The target was the mesencephalic astrocyte-derived neurotrophic factor (MANF) homolog from Protostomia. Its site comprised helical segments and neighboring loops, which were engaged by variants of a 63-residue helical minibinder. No experiments underlie this series: all structures and binding outcomes were computed predictions.

Target sequence: MRLILVTFFLCFTYTFGAKVNDETCEVCVKFVRRFENSLEDAAKGNMDKISDAFKKFCLTAKGKDERFCYYVGGLKTSATYIVNELAKPVSWGMPAEKVCEKLKAKDSQICDLKYEKSVDFSTVKFDKLKVKELKKILENWGEVCRGCTEKSEFIRLVKELLPKYEPEAAKKRKDEL

Starting binder sequence: MTPGARRLLEHPEEVRREILHDIEQIEIALAKLEEVGGGDPKAIEMNLQHIREQIERIRRKLA

Predicted structure:
Amino acid sequence: MRLILVTFFLCFTYTFGAKVNDETCEVCVKFVRRFENSLEDAAKGNMDKISDAFKKFCLTAKGKDERFCYYVGGLKTSATYIVNELAKPVSWGMPAEKVCEKLKAKDSQICDLKYEKSVDFSTVKFDKLKVKELKKILENWGEVCRGCTEKSEFIRLVKELLPKYEPEAAKKRKDEL
Amino acid sequence: MTPGARRLLEHPEEVRREILHDIEQIEIALAKLEEVGGGDPKAIEMNLQHIREQIERIRRKLA
């Protein structure tokens, strides 16, 4: 334990450039964090097992997660293959932010991936959204507002579905709703 | 002035290097398309999207 902590500390005490976090490298950091949380203890510390687990984890990836997998080389359809640049820092127990920092150094476009327009559902004022934006929220949830013609109808449906698709935000807004 | 135009004026060698990398990514995706041929529509779709994304990255750096 002591040796490992000292080694990691010395390797990463000196950094230049932009900070890599959930805001500056959203898709990578969130996806890698989920992947690391899914890893079985038997795979930890083993690059080959982690690489195989990553490719398996990518099989169900959709949207921007699939694009991330494509760029890293986690898909059969991929043209670039830098899975080892992910597997190595993961095998060393690095947090997702540091893993994504290393990936950005190899391919800067990885941090350009952003999830589609992210509405803060805990604070958003639905009345301030345009109809197009309300439709996009429903579309992202796989829902359709049948027979809707007025903005108020879209708002009502989004509010009705909010507890189903955004339960934590709905809990925070309980006194407002 | 666009942020891309400002970067090109202020950091021309850095922007040049980035564009050459974007071109290399296009070439890598084209090589994958040649390897796949017509046998994998999903691979064709993803690699064409990759090329379009690299072209847009270059356009933003020059505009």
């Amino acid at each position: 334990m002591r040796l490992i902590l000292v080694t990691f500390f010395l390797c990463f005490t000196y950094t230049f450039g932009a900070k890599v976090n959930d805001e500056t490298c959203e898709v990578c950091v969130k996806f890698v964090r989920r992947f690391e949380n899914s890893l079985e203890d038997a795979a930890k510390g083993n690059m080959d097992k982690i690489s195989d687990a990553f490719k398996k984890f990518c099989l169900t990836a959709k949207g921007k997660d699939e694009r991330f997998c494509y760029y890293v080389g986690g898909l059969k359809t991929s043209a670039t293959y830098i899975v080892n640049e992910l597997a190595k820092p993961v095998s060393w127990g690095m947090p997702a932010e540091k893993v994504c920092e290393k990936l950005k150094a190899k391919d800067s476009q990885i941090c350009d991936l952003k999830y589609e327009k992210s509405v803060d559902f805990s604070t958003v004022k639905f009345d301030k959204l345009k109809v197009k934006e309300l439709k996009k929220i429903l579309e992202n949830w796989g829902e359709v507002c049948r027979g809707c013609t007025e903005k108020s109808e879209f708002i009502r449906l989004v509010k009705e579905l909010l507890p189903k698709y955004e339960p934590e935000a709905a809990k925070k807004r309980k006194d407002e709703l | 002035m666009t942020p891309g135009a400002r970067r090109l004026l202020e950091h021309p060698e850095e922007v040049r290097r980035e564009i050459l990398h974007d071109i290399e990514q296009i070439e890598i995706a084209l090589a994958k398309l040649e390897e796949v041929g017509g046998g994998d529509p999903k691979a064709i779709e993803m690699n064409l999207q990759h090329i379009r994304e690299q072209i847009e990255r270059i356009r933003r750096k020059l505009a």

On the target, E66, R67, Y70, Y71, Q109 and D112 lay in helices, while L75 through Y81 and D107 lay in loops. The binder faced them with helices 2 and 3. Each round made one swap in the parent, meaning the best design up to that point, and was judged against it.

## Round 1: M46->L

Binder M46, on helix 3, rested against target E66, Y70, L75 and T77. The M46->L variant was predicted to bind far less tightly than the parent and was dropped. It could not be placed reliably on the target. Leucine is also hydrophobic, so its shorter, branched shape was the likely difficulty.

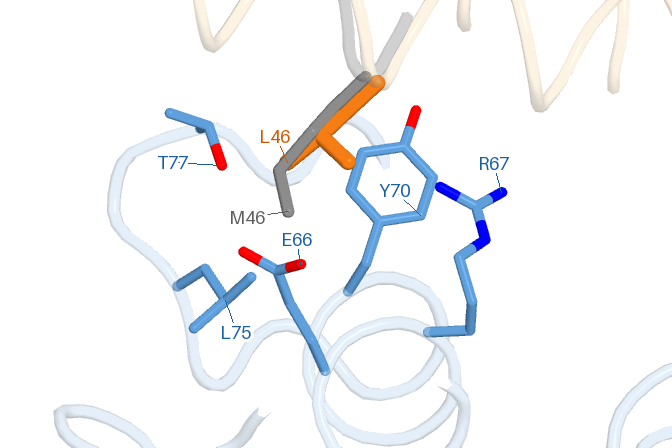
M46->L near target E66, R67, Y70, L75 and T77, with the old side chain in gray, the new one in orange and target residues in blue. Throughout, dashed lines are the polar contacts of just the one model drawn; a bond that most other predictions lack is treated as absent in the text.

## Round 2: K32->N

Binder K32, on helix 2, hydrogen-bonded to target Y81 and the backbone of K76 and S78, and lay against T77 and A79. The K32->N substitution greatly reduced predicted affinity, so the parent stood. No dependable binding geometry emerged. Asparagine can donate hydrogen bonds, but probably lacked the reach and charge to engage this loop as lysine did.

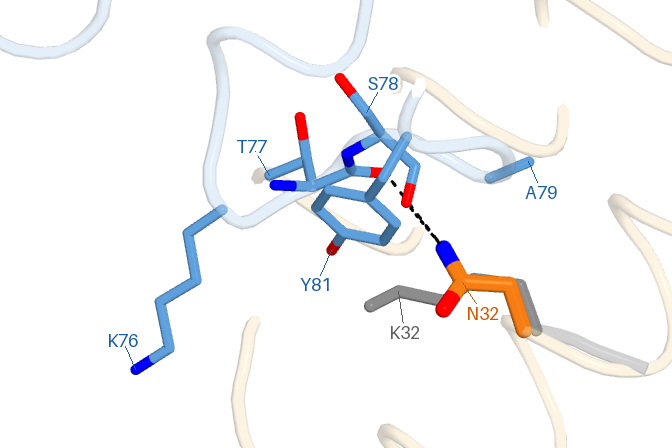
K32->N beside target K76, T77, S78, A79 and Y81.

## Round 3: N47->E

Binder N47, on helix 3, lay against target Y70 and hydrogen-bonded to both that residue and the T77 backbone. The N47->E change seemed to hurt modelled binding badly and was discarded. The variant's position on the target was uncertain. Glutamate added length and negative charge while removing the amide donor, any of which could have disrupted this bridge.

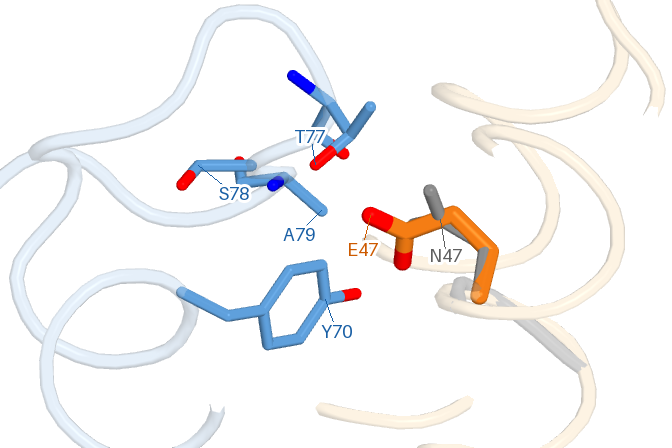
N47->E superposed on the parent's pose, with target Y70, T77, S78 and A79.

## Round 4: D40->H

D40, in a binder loop, only grazed target T77. With D40->H on the binder, predicted binding was down against the parent, which was retained. The complex was poorly defined, and so faint an original contact did not explain the loss.

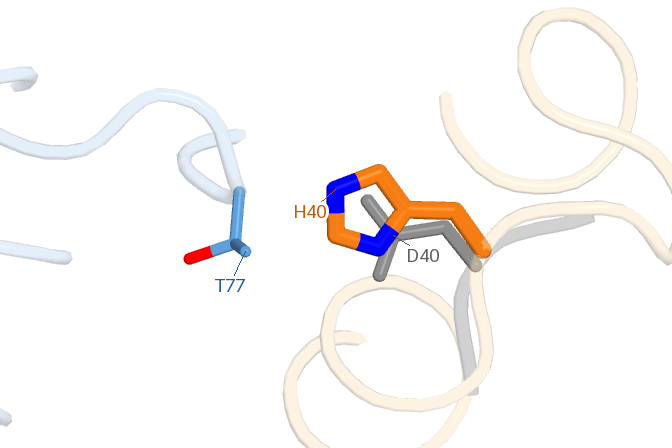
D40->H next to target T77.

## Round 5: N47->D

Binder N47 still linked target Y70 to the T77 backbone. The model suggested that N47->D left affinity far lower than before, and the swap was rejected. No reliable arrangement was found. Because aspartate is about the size of asparagine, the result pointed to the lost donor or added charge, features shared with glutamate.

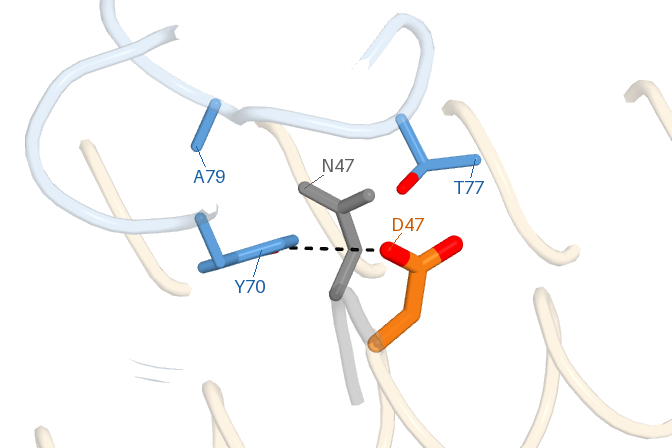
N47->D with target Y70, T77 and A79.

## Round 6: H50->K

Binder H50, on helix 3, sat against target Y70 and Y71 and hydrogen-bonded to Y70. As a result of H50->K, predicted affinity was gained, and the variant became the parent.

K50 gave up that hydrogen bond but stayed against both tyrosines, adding a salt bridge to target D107 and a hydrogen bond to Q109. Elsewhere, a backbone hydrogen bond formed between binder M46 and target R67, and binder I28 lost its packing with target T80. Lysine plausibly suited the position because its hydrocarbon stem could lie along the aromatic rings while its charged tip reached an acidic partner.

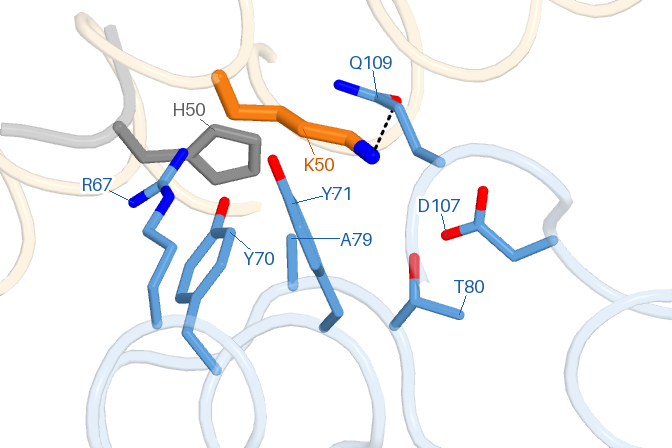
H50->K among target R67, Y70, Y71, D107 and Q109.

## Round 7: D40->R

Binder loop residue D40 made only marginal contact with target T77. The D40->R variant was expected to bind much less tightly than the parent and was set aside. Its contacts could not be assigned with confidence. Since histidine had also lost ground, aspartate may have stabilized the binder's own turn into helix 3, although the target contacts could not establish this.

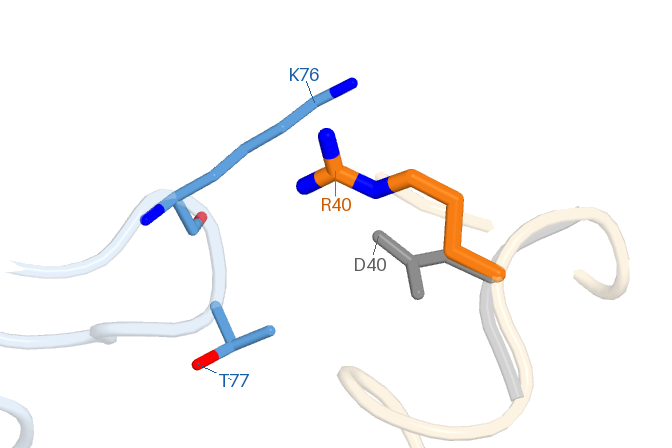
D40->R overlaid on the parent's pose, near target K76 and T77.

## Round 8: K32->I

In this parent, binder K32 ran along target T77, S78 and A79, hydrogen-bonding to Y81 and the K76 and S78 backbone. The K32->I substitution sharply reduced computed affinity and was not kept. No clear binding mode remained. Short, branched and nonpolar, isoleucine presumably could not satisfy the loop's polar groups.

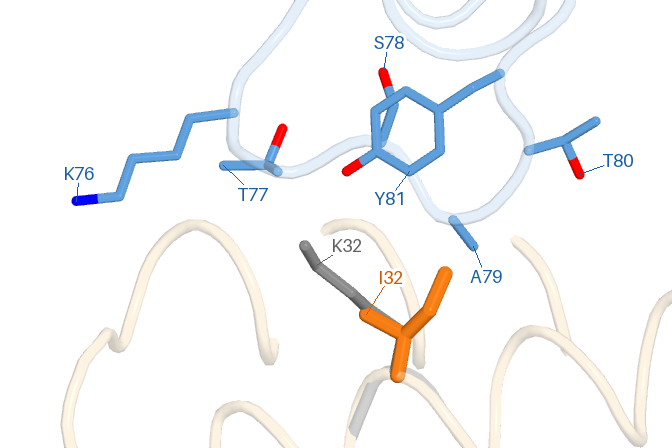
K32->I superposed on the parent's pose, with target K76 through Y81.

## Round 9: K32->L

Leucine next replaced binder K32, the hydrogen-bond partner of target K76, S78 and Y81. The K32->L change seemed to hurt predicted binding severely, leaving the parent in place. The variant's placement was again unreliable. Moving the branch point outward gave no rescue, suggesting that the problem went beyond isoleucine's shape.

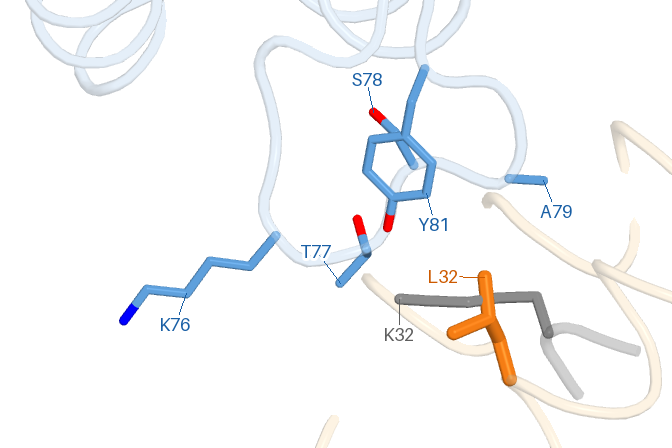
K32->L facing target K76, T77, S78, A79 and Y81.

## Round 10: K32->M

Binder K32 combined those hydrogen bonds with packing along target T77 through A79. With K32->M on the binder, modelled binding was far down against the parent, and the swap was dropped. No trustworthy complex resulted. Methionine approximates lysine's flexible stem without its ammonium group, which implicated the charged, hydrogen-bonding tip.

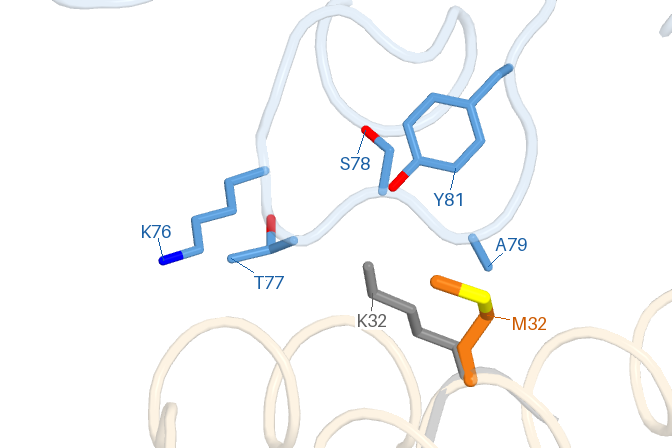
K32->M overlaid on the parent's pose, beside target K76 through A79 and Y81.

## Round 11: I28->L

Binder I28, on helix 2, leaned on target A79. The model suggested that I28->L left affinity higher than before, and the swap was carried forward with K50.

L28 only brushed target A79 and T80, and binder K32 lost its hydrogen bond to the target S78 backbone. The contacts therefore did not account for the gain. Leucine's greater preference for helices was one possible contribution.

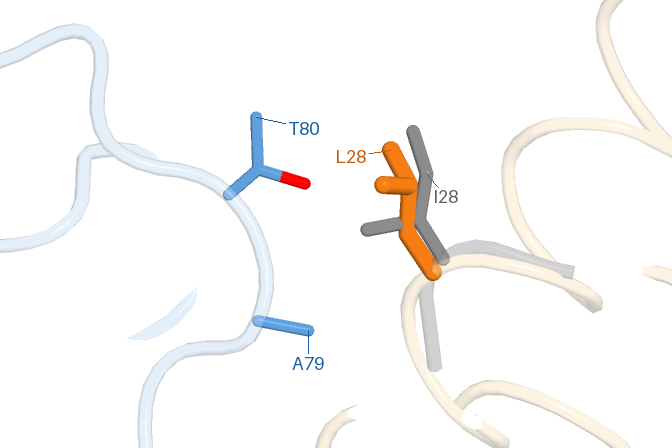
I28->L next to target A79 and T80.

## Round 12: R57->S

Binder R57, on helix 3, formed a salt bridge with target D112, hydrogen-bonded to S108 and lay against Q109. As a result of R57->S, predicted affinity was neither appreciably gained nor lost, and the parent kept R57. Serine made no persistent contact with the target. The arginine's interactions thus appeared dispensable, perhaps because competition from water left them little net value.

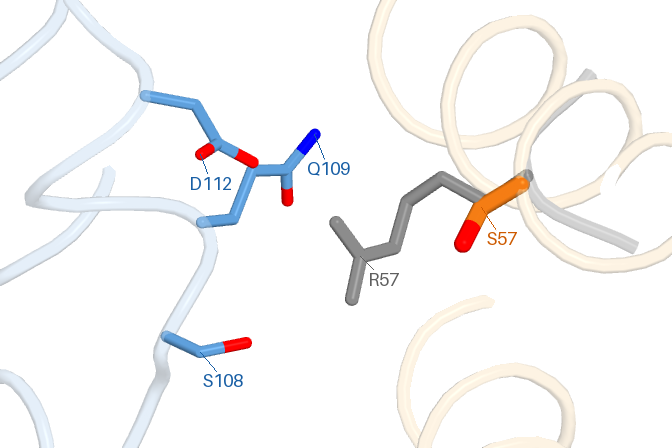
R57->S with target S108, Q109 and D112.

## Round 13: N47->Y

Binder N47 remained hydrogen-bonded to target Y70 and the T77 backbone. The N47->Y variant was predicted to bind far less tightly than the parent and was discarded. Its orientation was unresolved. Tyrosine is neutral, so negative charge could not explain every loss here. Together, the swaps suggested a need for a compact amide able to both donate and accept hydrogen bonds.

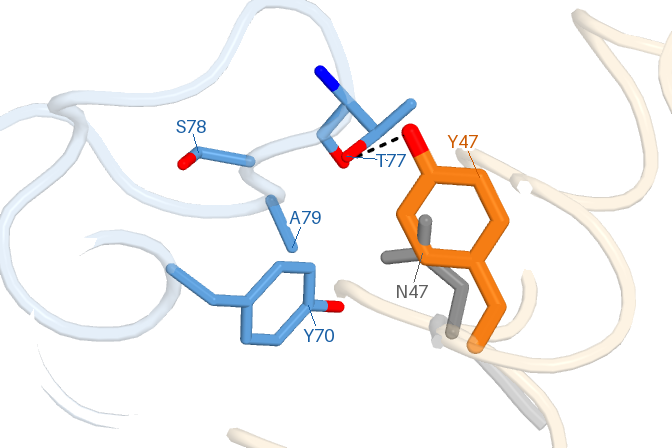
N47->Y superposed on the parent's pose, near target Y70, T77, S78 and A79.

## Round 14: M46->Y

Binder M46 nestled among target E66, Y70, L75 and T77, with a backbone hydrogen bond to R67. The M46->Y substitution greatly reduced predicted affinity, so methionine stayed.

Y46 preserved these contacts and added a hydrogen bond to target E66, while binder K42 lost its packing against target T77. These modest changes did not readily explain so large a drop. Taken with the leucine result, it suggested that a slender, flexible chain fitted better than a branch or a rigid ring.

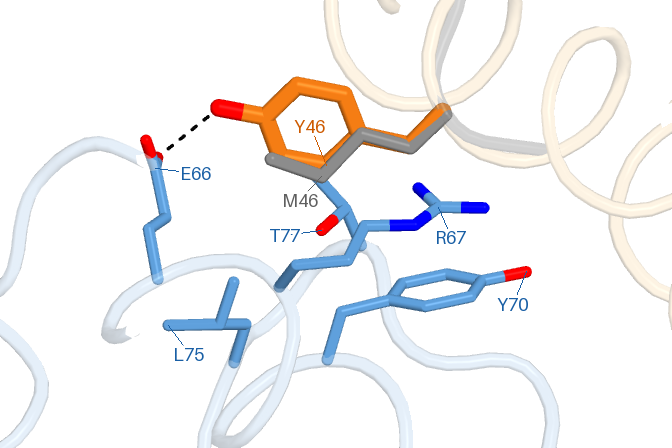
M46->Y among target E66, R67, Y70, L75 and T77.

## Round 15: Q25->K

Binder Q25, on helix 2, had hydrogen-bonded to target Q109 in the starting design, but in this parent merely skimmed T80 and D107. With Q25->K on the binder, predicted binding was up, and the variant became the parent.

K25 formed a salt bridge with target D107 and a hydrogen bond to Q109, while binder R57 lost its hydrogen bond to target S108. The gain probably came from replacing a loosely engaged neutral group with a longer, positive one that complemented D107.

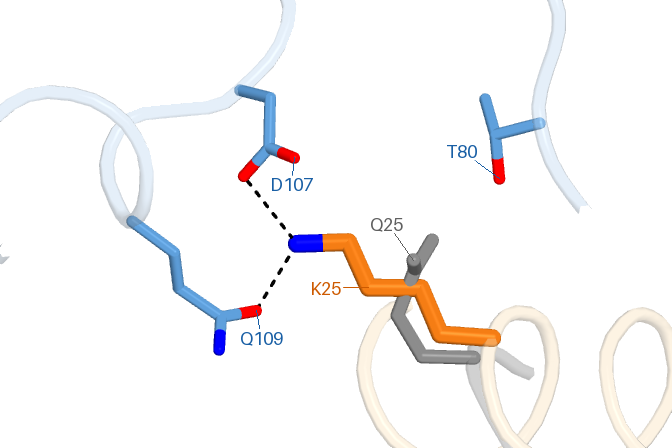
Q25->K near target T80, D107 and Q109.

## Round 16: K32->L

Binder K32 now hydrogen-bonded to target Y81 and the K76 backbone, still lying along T77 through A79. Repeated in this background, the K32->L change again seemed to hurt computed binding severely and was rejected. The variant had no well-defined position on the target. The intervening swaps apparently could not compensate for losing lysine's polar tip.

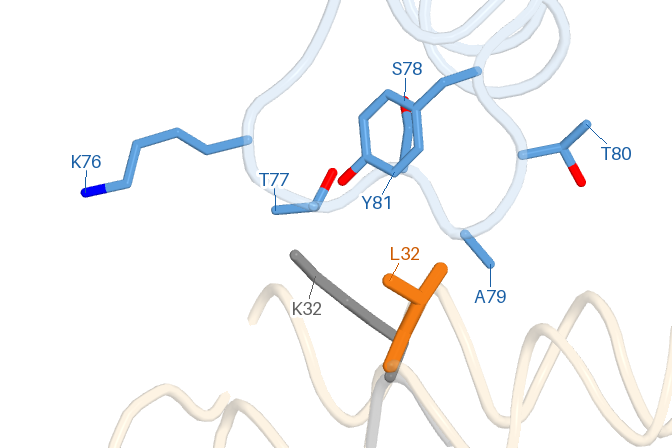
K32->L overlaid on the parent's pose, with target K76 through Y81.

## Round 17: K32->F

Phenylalanine replaced the same binder lysine, which contacted target K76 through A79 and Y81. The model suggested that K32->F left affinity far lower than before, and the parent stood. No credible binding geometry was obtained. An aromatic ring might in principle pack with target Y81, but it seemingly could not stand in for a charged hydrogen-bond donor.

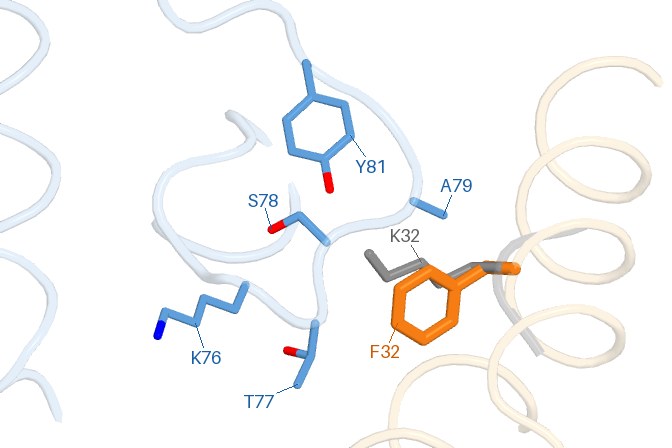
K32->F beside target K76, T77, S78, A79 and Y81.

## Best design and site preferences

The best design carried H50->K, I28->L and Q25->K. It ranked far above the starting design in predicted binding, and its interface was modelled with confidence.

Final binder sequence: MTPGARRLLEHPEEVRREILHDIEKIELALAKLEEVGGGDPKAIEMNLQKIREQIERIRRKLA

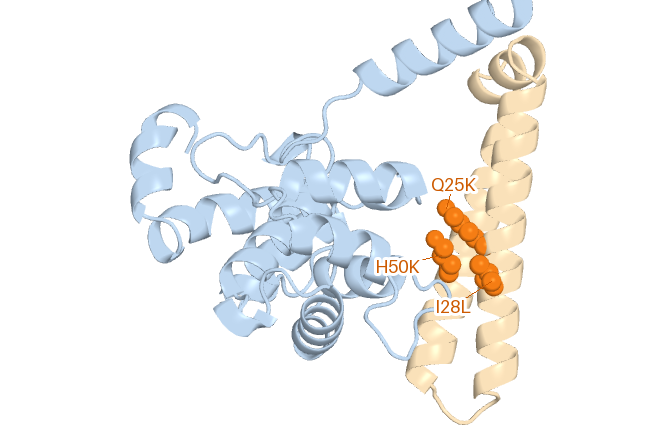
The whole final complex, with the target in pale blue, the binder in pale orange and side chains that differ from the start as orange spheres.

The predictions favored an interface built on binder K32, M46 and N47, facing target Y70 and the loop from L75 to Y81. They appeared to call for a long, positive hydrogen-bond donor at 32, a flexible, unbranched hydrophobic chain at 46 and a small neutral amide at 47.

Lysine was also favored at binder positions 25 and 50, near target D107 and Q109. In the final complex K25 held those partners, whereas K50 retained only its packing against Y70. Leucine was preferred to isoleucine at 28 for unclear reasons, and 57 tolerated serine. Salt bridges from binder K42 to target E66 and from binder E53 to target R67 were present but untested.

The predictions argued against shortening binder K32 or making it nonpolar, placing leucine or tyrosine at 46, and introducing an acid or a bulky ring at 47. They also favored keeping D40 over histidine or arginine, despite its minimal contact with the target.